# Tuning an antibody Fv against a CSD domain-containing protein

The starting design is an antibody Fv that rests on its target, a CSD domain-containing protein, through loops of both its heavy and light chains.

Target sequence: MASGTVKWFNAEKGFGFIEQDGGGPDVFVHYSEIKGAGYRELHEGEHVTFDIGQGPKGPQAQNITRG

Starting design: VH: EVQLVESGGGLVQPGGSLRLSCAASGFTFSDFNMNWVRQAPGKGLEWVGEILSKSRGSTTHYAESVKGRFTISRDDSKNSLYLQMNSLKTEDTAVYYCARLNPGPGKDDDDDDDVNPWGQGTTVTVSS VL: DIVMTQTPLSLSVTPGQPASISCKSSQSLEIDYGYNLLNWVLQKPGQSPQRLIYEASNRDSGVPDRFSGSGSGTDFTLKISRVEAEDVGVYYCMQFEEGRTFGQGTKLEIK

This is the structural model for those sequences.
């Protein structure tokens, strides 16, 4: 379980990046990993918790929860 | 129970103006980006433009074919999307749909908010 | 502007036979993590369009498994393994990398 702050998210394309708490590389987020009701998007500056998985270009966020 | 209902279509002369409306229900309208898509008789689908959600500043983007002539707006208090069409051409004759064009469903596939709904369309005919 | 080219523009298929539709974009639709910004949309006769396949290869809820999408980058394919009468309609690919652009559509008919 990791946490971080949304660096940016493009709602039209459905992806963005999270800046991890405590440092480390930015983590890619795809809209399909966002949990909860409502439209699957994140906003710059939003705090999130997530699992880190391995993607082809680096760490990728999974099971993302807002707050 | 997500619904989108277009209205305001009709017959108009070239150079005229027309305003279309789209009434939304069954979801939190202000949270969603909205789109207009049109289909000329016997032709394929053509994206007209979009307006982003309230939290994204309701910013608009347009297809080149309509830029400068069409204006998309929204009234989140009325759950309504609008298309103001000016300087109409015969080429603008089409069925006009409002739609949510989400990239795809979220992790929880049971959520109705992941549906990509389209309205039934309203017909605009531009003819002398 | 991104141009989307579909082939063929029409198909006439005997029930139970396969169908294949190609969609080619003028620019790559693949983003860095292997996701492709391309959907397939179906418009059945007399109906509004509906999303069928999202992000090249994922079936939407309620879409039969005889539909499959594949491809990446600039070349995408929609396949129907065994066409049924209810599959008639016009199939569009749609890119969403830059605005939205539909292909010309492929009309599927039963012969």
């Amino acid at each position: 379980m990791a946490s971080g702050t949304v660096k940016w998210f493009n709602a039209e394309k459905g992806f963005g990046f999270i800046e991890q708490d405590g440092g480390g590389p930015d983590v890619f987020v795809h809209y399909s990993e966002i949990k909860g009701a409502g439209y699957r998007e994140l906003h710059e500056g939003e705090h999130v918790t997530f699992d880190i998985g391995q993607g082809p270009k680096g760490p990728q966020a999974q099971n993302i929860t807002r707050g | 129970e997500v619904q989108l209902v277009e209205s305001g279509g009709g017959l108009v002369q070239p150079g005229g103006s027309l305003r279309l409306s789209c009434a939304a229900s069954g979801f939190t309208f202000s949270d969603f980006n909205m789109n207009w898509v049109r289909q000329a008789p016997g032709k394929g689908l053509e994206w007209v433009g979009e307006i982003l959600s309230k939290s994204r500043g309701s910013t608009t983007h347009y297809a080149e074919s309509v830029k400068g002539r069409f204006t998309i707006s929204r009234d989140d208090s009325k759950n309504s999307l609008y298309l103001q069409m000016n300087s109409l051409k015969t080429e603008d004759t089409a069925v006009y749909y409002c739609a949510r064009l989400n990239p795809g469903p979220g992790k929880d596939d049971d959520d109705d908010d992941d549906v990509n709904p389209w309205g039934q369309g309203t017909t605009v005919t531009v003819s002398s | 502007d991104i141009v989307m080219t579909q082939t063929p523009l029409s198909l006439s298929v005997t029930p139970g036979q396969p169908a294949s539709i190609s969609c080619k974009s003028s620019q790559s639709l693949e983003i860095d993590y292997g996701y492709n910004l391309l959907n397939w949309v179906l418009q059945k006769p007399g109906q509004s369009p509906q999303r069928l396949i999202y992000e090249a290869s994922n079936r939407d809820s309620g879409v039969p498994d005889r539909f499959s999408g594949s491809g990446s980058g600039t070349d995408f394919t929609l396949k129907i393994s065994r066409v049924e009468a209810e599959d008639v309609g016009v199939y569009y690919c749609m890119q969403f990398e830059e605005g939205r652009t539909f292909g010309q559509g492929t009309k599927l008919e039963i012969k």

Binder residues are marked heavy or light, and unmarked residues belong to the target. Numbering runs sequentially along each chain, not by an antibody scheme.

The light chain's CDR-L1 loop covers an aromatic patch formed by the target's Phe15, Phe28 and His30, while CDR-L3 meets Lys13. On the heavy chain, CDR-H2 reaches Glu12 and Glu41, CDR-H3 runs along Tyr31, Ser32 and Glu33, and both CDR-H1 and CDR-H3 touch Tyr39.

All structures and outcomes here are computed predictions, untested by experiment. Each round makes one swap in the running best, which is initially the starting design.

## Round 1: heavy P105K

Is there any binding benefit from heavy P105K, in CDR-H3?

Prediction: Yes, a predicted benefit. The proline only grazes the target's Tyr31 and Ser32, and the lysine does the same while also brushing Arg40. These faint contacts do not explain the gain, though replacing proline may relax the loop's backbone. The swap is carried forward.

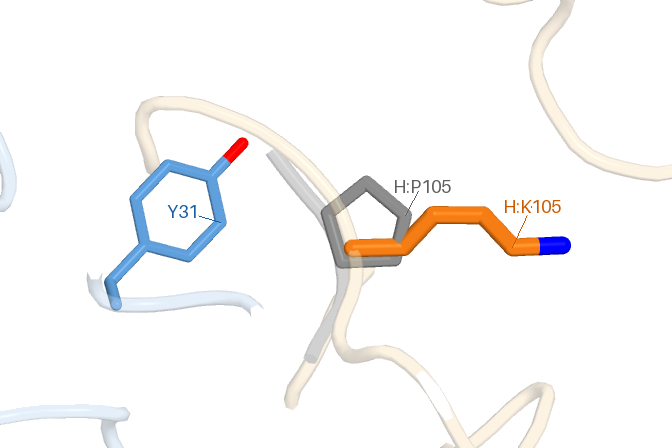
Heavy P105K near target Tyr31, with the old side chain gray, the new one orange and the target blue. In every panel, a dashed line is a polar contact in that particular model; the text goes by what most predictions agree on, which may be fewer bonds.

## Round 2: light Y35S

Would the light Y35S variant outcompete the running best for the target?

Prediction: No, plausibly it would lose. This CDR-L1 tyrosine lies against Phe28 and His30 and hydrogen-bonds to Gln60, whereas serine scarcely reaches His30. Heavy Pro103 gains contact with Lys13, but that apparently cannot make up for the missing ring. The tyrosine stays.

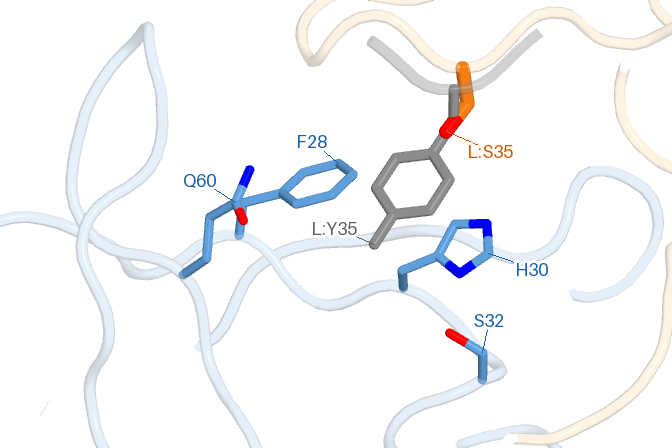
Light Y35S with target Phe28, His30, Ser32 and Gln60.

## Round 3: light R100N

Is the light R100N variant worse at binding than the running best?

Prediction: Yes, it is expected to be worse. The CDR-L3 arginine forms a salt bridge with Glu12, while the shorter, neutral asparagine makes no lasting target contact. Heavy Arg56 also loses Glu41 and Leu42, and heavy Asn102 leaves Tyr39, so the cost may extend beyond one charge pair. The swap is dropped.

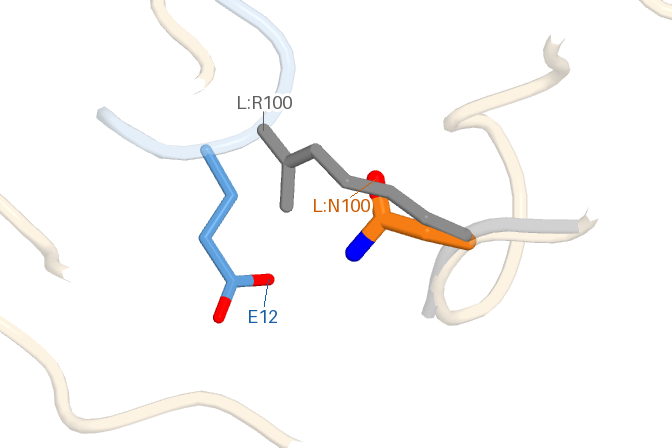
Light R100N with target Glu12.

## Round 4: heavy N33D

How does heavy N33D rate as a modification to binding?

Prediction: Harmful, most likely. The CDR-H1 asparagine touches Glu12 and hydrogen-bonds to it. Aspartate has almost the same shape but replaces a hydrogen-bond donor with a negative charge, which probably repels the glutamate. Heavy Arg56 also gives up its bonds to Glu41 and Leu42 while gaining contact with Ala11. The running best stands.

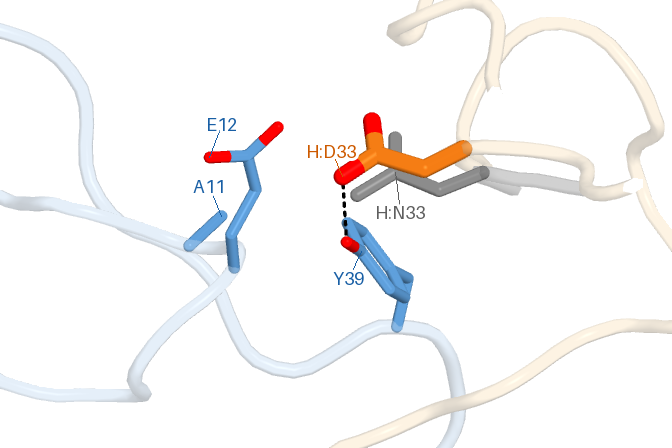
Heavy N33D with target Ala11, Glu12 and Tyr39.

## Round 5: heavy G104W

Is heavy G104W likely to strengthen binding?

Prediction: No, it probably weakens it. This CDR-H3 glycine hydrogen-bonds to Tyr31 through its backbone, and tryptophan replaces that bond with packing against Tyr31 and Tyr39. Heavy Ser55 gains a bond to Glu41, but heavy Asp114 loses its salt bridge to Arg40 and light Phe96 leaves Lys13. The added bulk seems to disturb more than it contributes, and glycine stays.

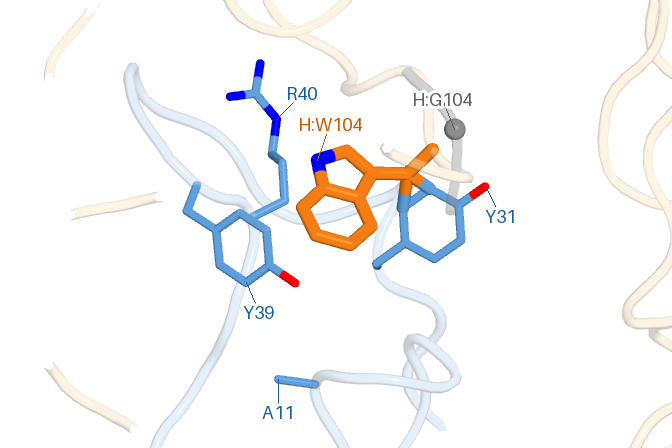
Heavy G104W with target Ala11, Tyr31, Tyr39 and Arg40.

## Round 6: light I31T

Does light I31T bring any binding benefit?

Prediction: Yes, a computed benefit. The CDR-L1 isoleucine touches Phe15 and Phe28, while the smaller, more polar threonine keeps only Phe15. Light Tyr35 gains Pro56 and heavy Arg56 gains Ala11, although light Tyr33 stops packing against Lys57 and Gly58. The loop may settle more comfortably, but these mixed changes give no clear cause. The swap joins the running best.

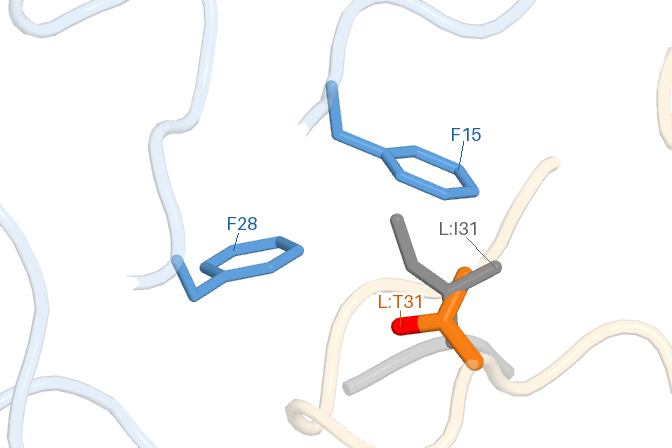
Light I31T with target Phe15 and Phe28.

## Round 7: heavy N33H

Would the heavy N33H variant outcompete the running best for the target?

Prediction: Yes, plausibly it would, and by a wide margin. Histidine gives up the asparagine's hydrogen bond to Glu12 and lays its ring against Ala11 and Tyr39. Elsewhere, heavy Asp114 gains packing against Arg40, and heavy Arg56 loses a bond to the backbone of Phe9. Filling the space beside Tyr39 appears to be worth more than the old polar contact. Histidine is carried forward.

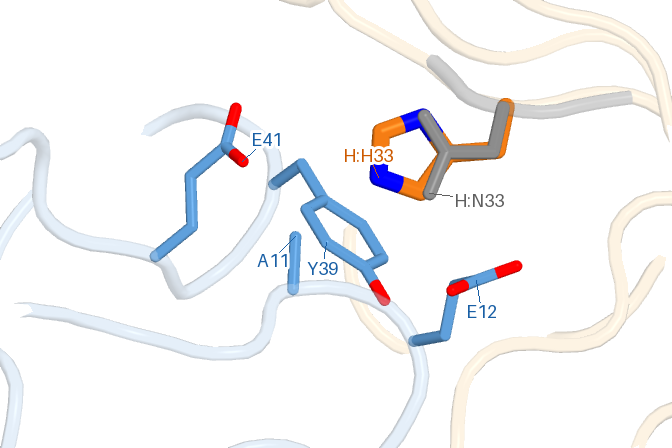
Heavy N33H with target Ala11, Glu12, Tyr39 and Glu41.

## Round 8: heavy D111N

Is the heavy D111N variant worse at binding than the running best?

Prediction: No, they are comparable. The CDR-H3 aspartate forms a salt bridge with Arg40, whereas asparagine hydrogen-bonds to the backbone of Gly36. Heavy Asp114 also pairs with Arg40, which may make this bridge dispensable. The aspartate stays.

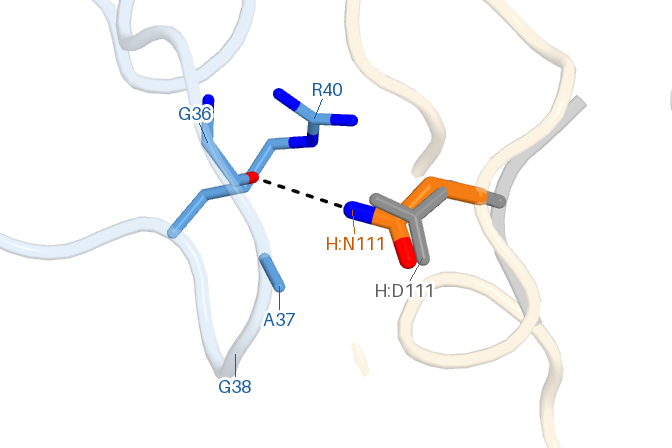
Heavy D111N with target Gly36, Ala37, Gly38 and Arg40.

## Round 9: light F96W

How does light F96W rate as a modification to binding?

Prediction: Neutral, most likely. Either ring at this CDR-L3 position rests against Lys13. With tryptophan, light Thr31 loses Phe15 and light Glu97 loses its backbone hydrogen bond to Lys13, yet no net cost shows. Phenylalanine is retained.

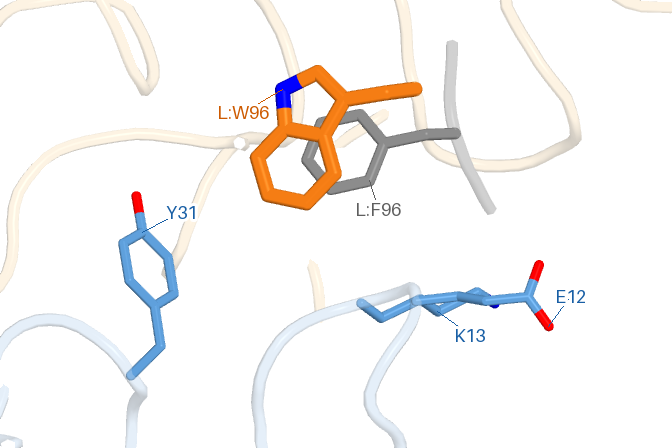
Light F96W with target Glu12, Lys13 and Tyr31.

## Round 10: heavy E50N

Is heavy E50N likely to strengthen binding?

Prediction: No, it is probably neutral. The CDR-H2 glutamate sits against Glu12, another negative charge, and asparagine turns that encounter into a hydrogen bond. The chemistry looks more favorable, so the contacts do not explain the tie. The swap is not kept.

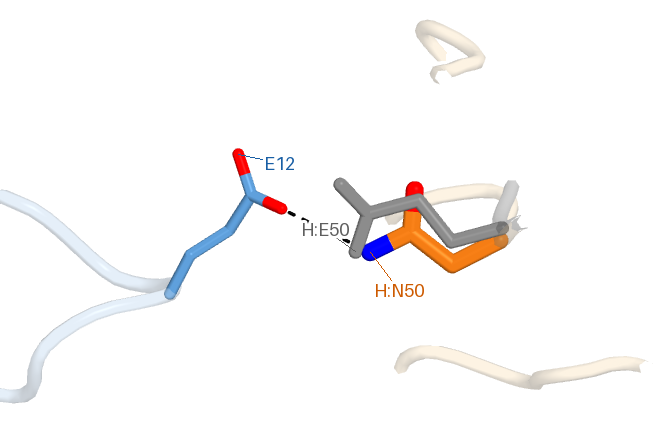
Heavy E50N with target Glu12.

## Round 11: heavy H33L

Is there any binding benefit from heavy H33L?

Prediction: No benefit and no harm are expected. Leucine keeps the histidine's contact with Tyr39 and touches Glu12 in place of Ala11. Heavy Pro103 leaves Tyr39, while heavy Arg56 regains its bond to Phe9 and light Tyr35 packs against Gln60.

Histidine and leucine both reach Tyr39, while asparagine and aspartate do not. This suggests that packing there matters more than any chemistry peculiar to histidine. The running best keeps histidine.

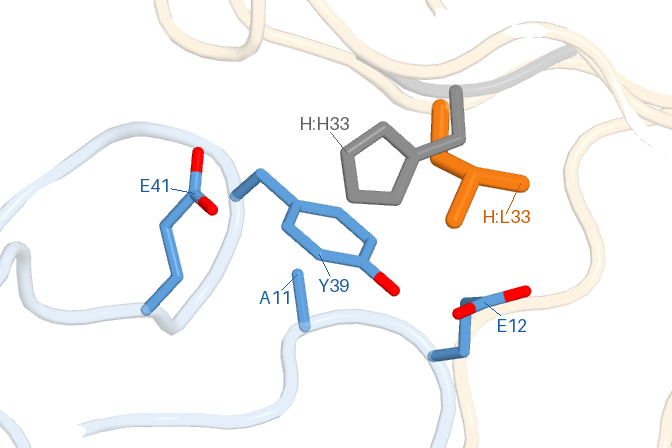
Heavy H33L with target Ala11, Glu12, Tyr39 and Glu41.

## Round 12: heavy K107N

Would the heavy K107N variant outcompete the running best for the target?

Prediction: Plausibly not; they look evenly matched. The CDR-H3 lysine forms a salt bridge with Glu33 and a hydrogen bond to Asn63. Asparagine instead hydrogen-bonds to Glu33 and leans on Ser32. Both keep a backbone-to-backbone bond with Ser32, which may be why the charge can be spared. Lysine stays.

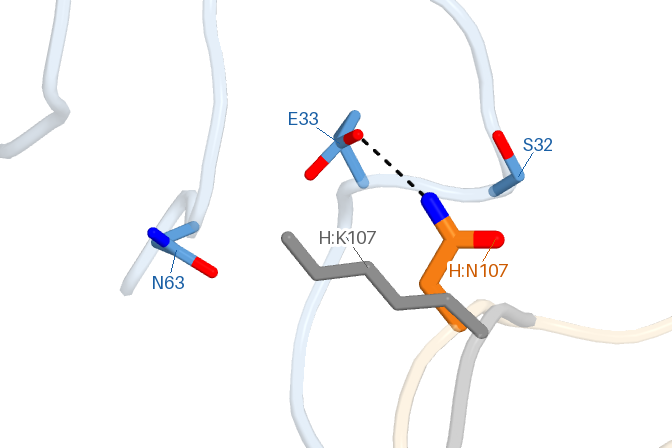
Heavy K107N with target Ser32, Glu33 and Asn63.

## Round 13: light E97D

Is the light E97D variant worse at binding than the running best?

Prediction: No, they are modelled as comparable. Aspartate is one carbon shorter, yet at this CDR-L3 position it preserves both the salt bridge and the backbone hydrogen bond to Lys13. The target's flexible lysine presumably absorbs the difference. Glutamate is retained.

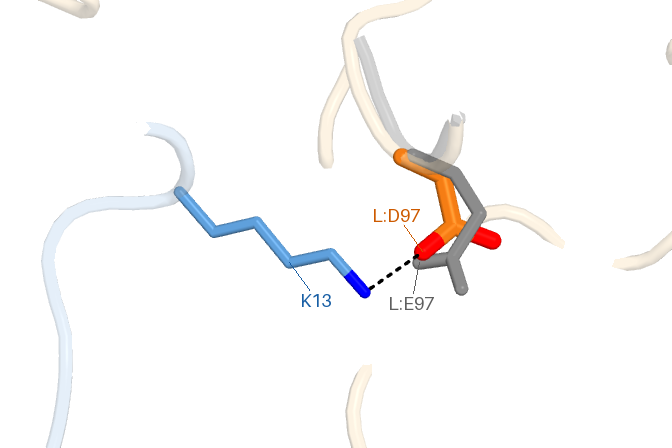
Light E97D with target Lys13.

## Round 14: light F96Y

How does light F96Y rate as a modification to binding?

Prediction: Neutral, most likely. Tyrosine lies against Lys13 as phenylalanine does, and its hydroxyl finds no target partner. Light Tyr35 adds packing against Gln60. All three aromatic residues fare alike here, suggesting that a ring beside the lysine is enough. Phenylalanine stays.

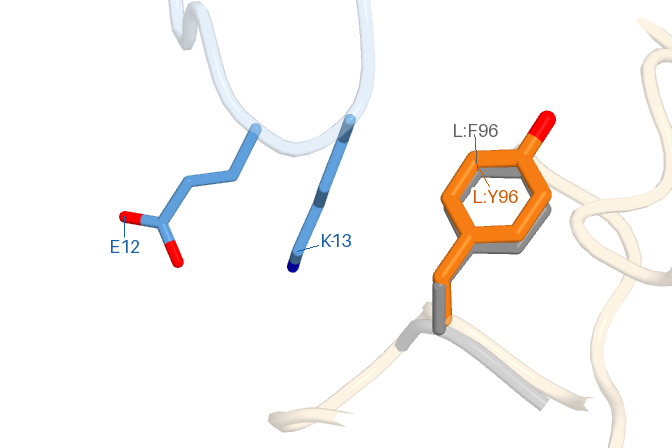
Light F96Y with target Glu12 and Lys13.

## Round 15: light L37E

Is light L37E likely to strengthen binding?

Prediction: No, it probably weakens it. The CDR-L1 leucine rests against Lys13. Glutamate does too, but forms no salt bridge despite its opposite charge, and the only gain elsewhere is light Tyr35 packing against Gln60. A carboxylate partly shielded from water without a bonding partner is a plausible cost. Leucine stays.

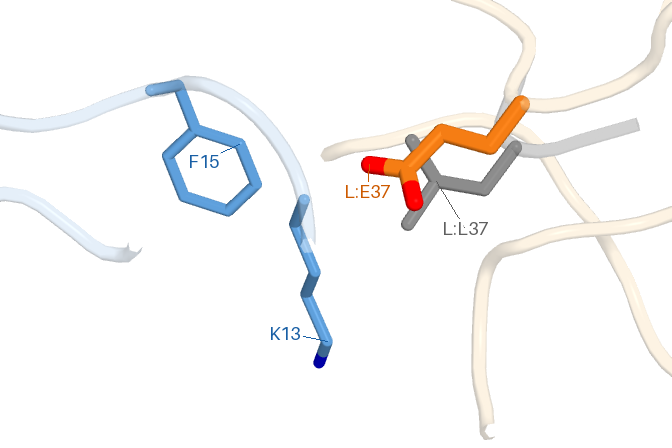
Light L37E with target Lys13 and Phe15.

## Round 16: heavy G106Y

Does heavy G106Y bring any binding benefit?

Prediction: None. It is a predicted liability. The CDR-H3 glycine only skims Ser32 and Arg40, whereas tyrosine presses against Tyr31 and Arg40 and bonds to the latter's backbone. Heavy His33 and light Tyr35 gain contacts too.

However, packing is lost between heavy Phe32 and Gly38, heavy Pro103 and Tyr39, and heavy Lys107 and Glu33. As in round 5, a large ring replacing glycine seems to unsettle the surrounding fit. The swap is dropped.

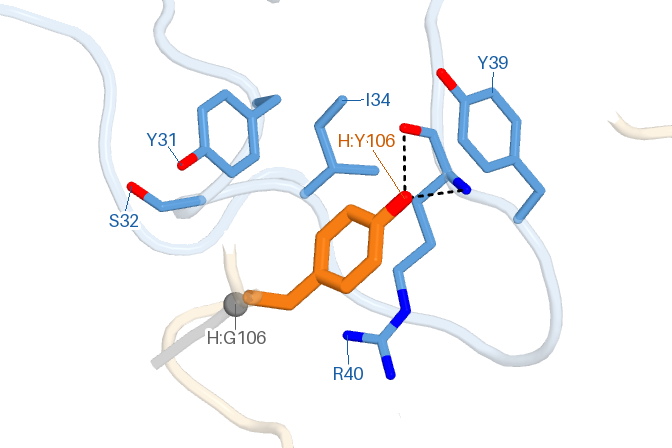
Heavy G106Y with target Tyr31, Ser32, Ile34, Tyr39 and Arg40.

## Round 17: light Y35R

Would the light Y35R variant outcompete the running best for the target?

Prediction: No, plausibly it would lose. The tyrosine now covers Phe28, His30 and Pro56 and hydrogen-bonds to Gln60. Arginine touches and bonds to His30 alone. Since both small serine and long arginine fall short, the site probably favors tyrosine's broad ring and hydroxyl. Tyrosine stays.

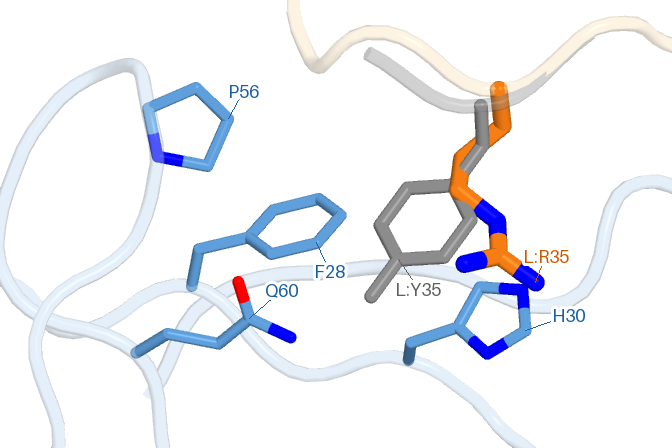
Light Y35R with target Phe28, His30, Pro56 and Gln60.

## The final design

The overall best is the design from round 7, which carries heavy P105K, light I31T and heavy N33H. It is predicted to bind far better than the start, and its interface is modelled with confidence.

Final design: VH: EVQLVESGGGLVQPGGSLRLSCAASGFTFSDFHMNWVRQAPGKGLEWVGEILSKSRGSTTHYAESVKGRFTISRDDSKNSLYLQMNSLKTEDTAVYYCARLNPGKGKDDDDDDDVNPWGQGTTVTVSS VL: DIVMTQTPLSLSVTPGQPASISCKSSQSLETDYGYNLLNWVLQKPGQSPQRLIYEASNRDSGVPDRFSGSGSGTDFTLKISRVEAEDVGVYYCMQFEEGRTFGQGTKLEIK

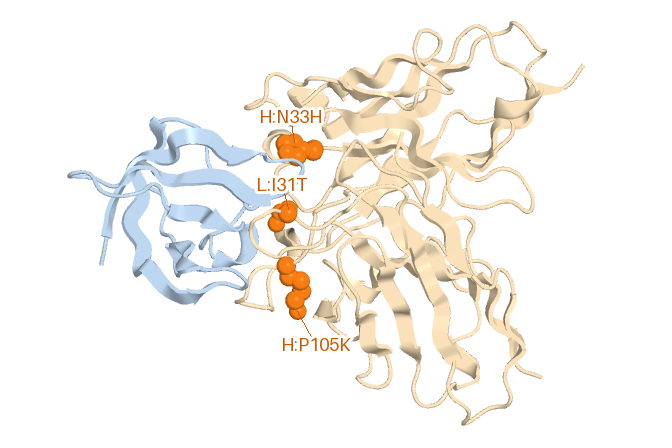
The whole final complex, with the target pale blue, the binder pale orange and the side chains that differ from the start as orange spheres.

## What this target wants from a binder

The predictions favor covering the target's aromatic residues. Heavy position 33 does best with a side chain that reaches Tyr39, either histidine or leucine. Light position 35 favors tyrosine, spanning Phe28, His30 and Pro56 and bonding to Gln60. Nearby, light position 31 prefers threonine to isoleucine, so more hydrophobic bulk does not always help.

Around the target's Glu12 and Lys13, the predictions favor arginine at light 100 and leucine at light 37. Any of the three aromatic residues tried serves at light 96, and either acid at light 97. In CDR-H3, they favor glycine at heavy 104 and 106, with lysine over proline between them. The charges at heavy 50, 107 and 111 appear negotiable, since each can individually give way to asparagine.

The changes to avoid, by these predictions, are an acid at heavy 33 or light 37, large rings in place of those two glycines, and the loss of light Tyr35 or light Arg100.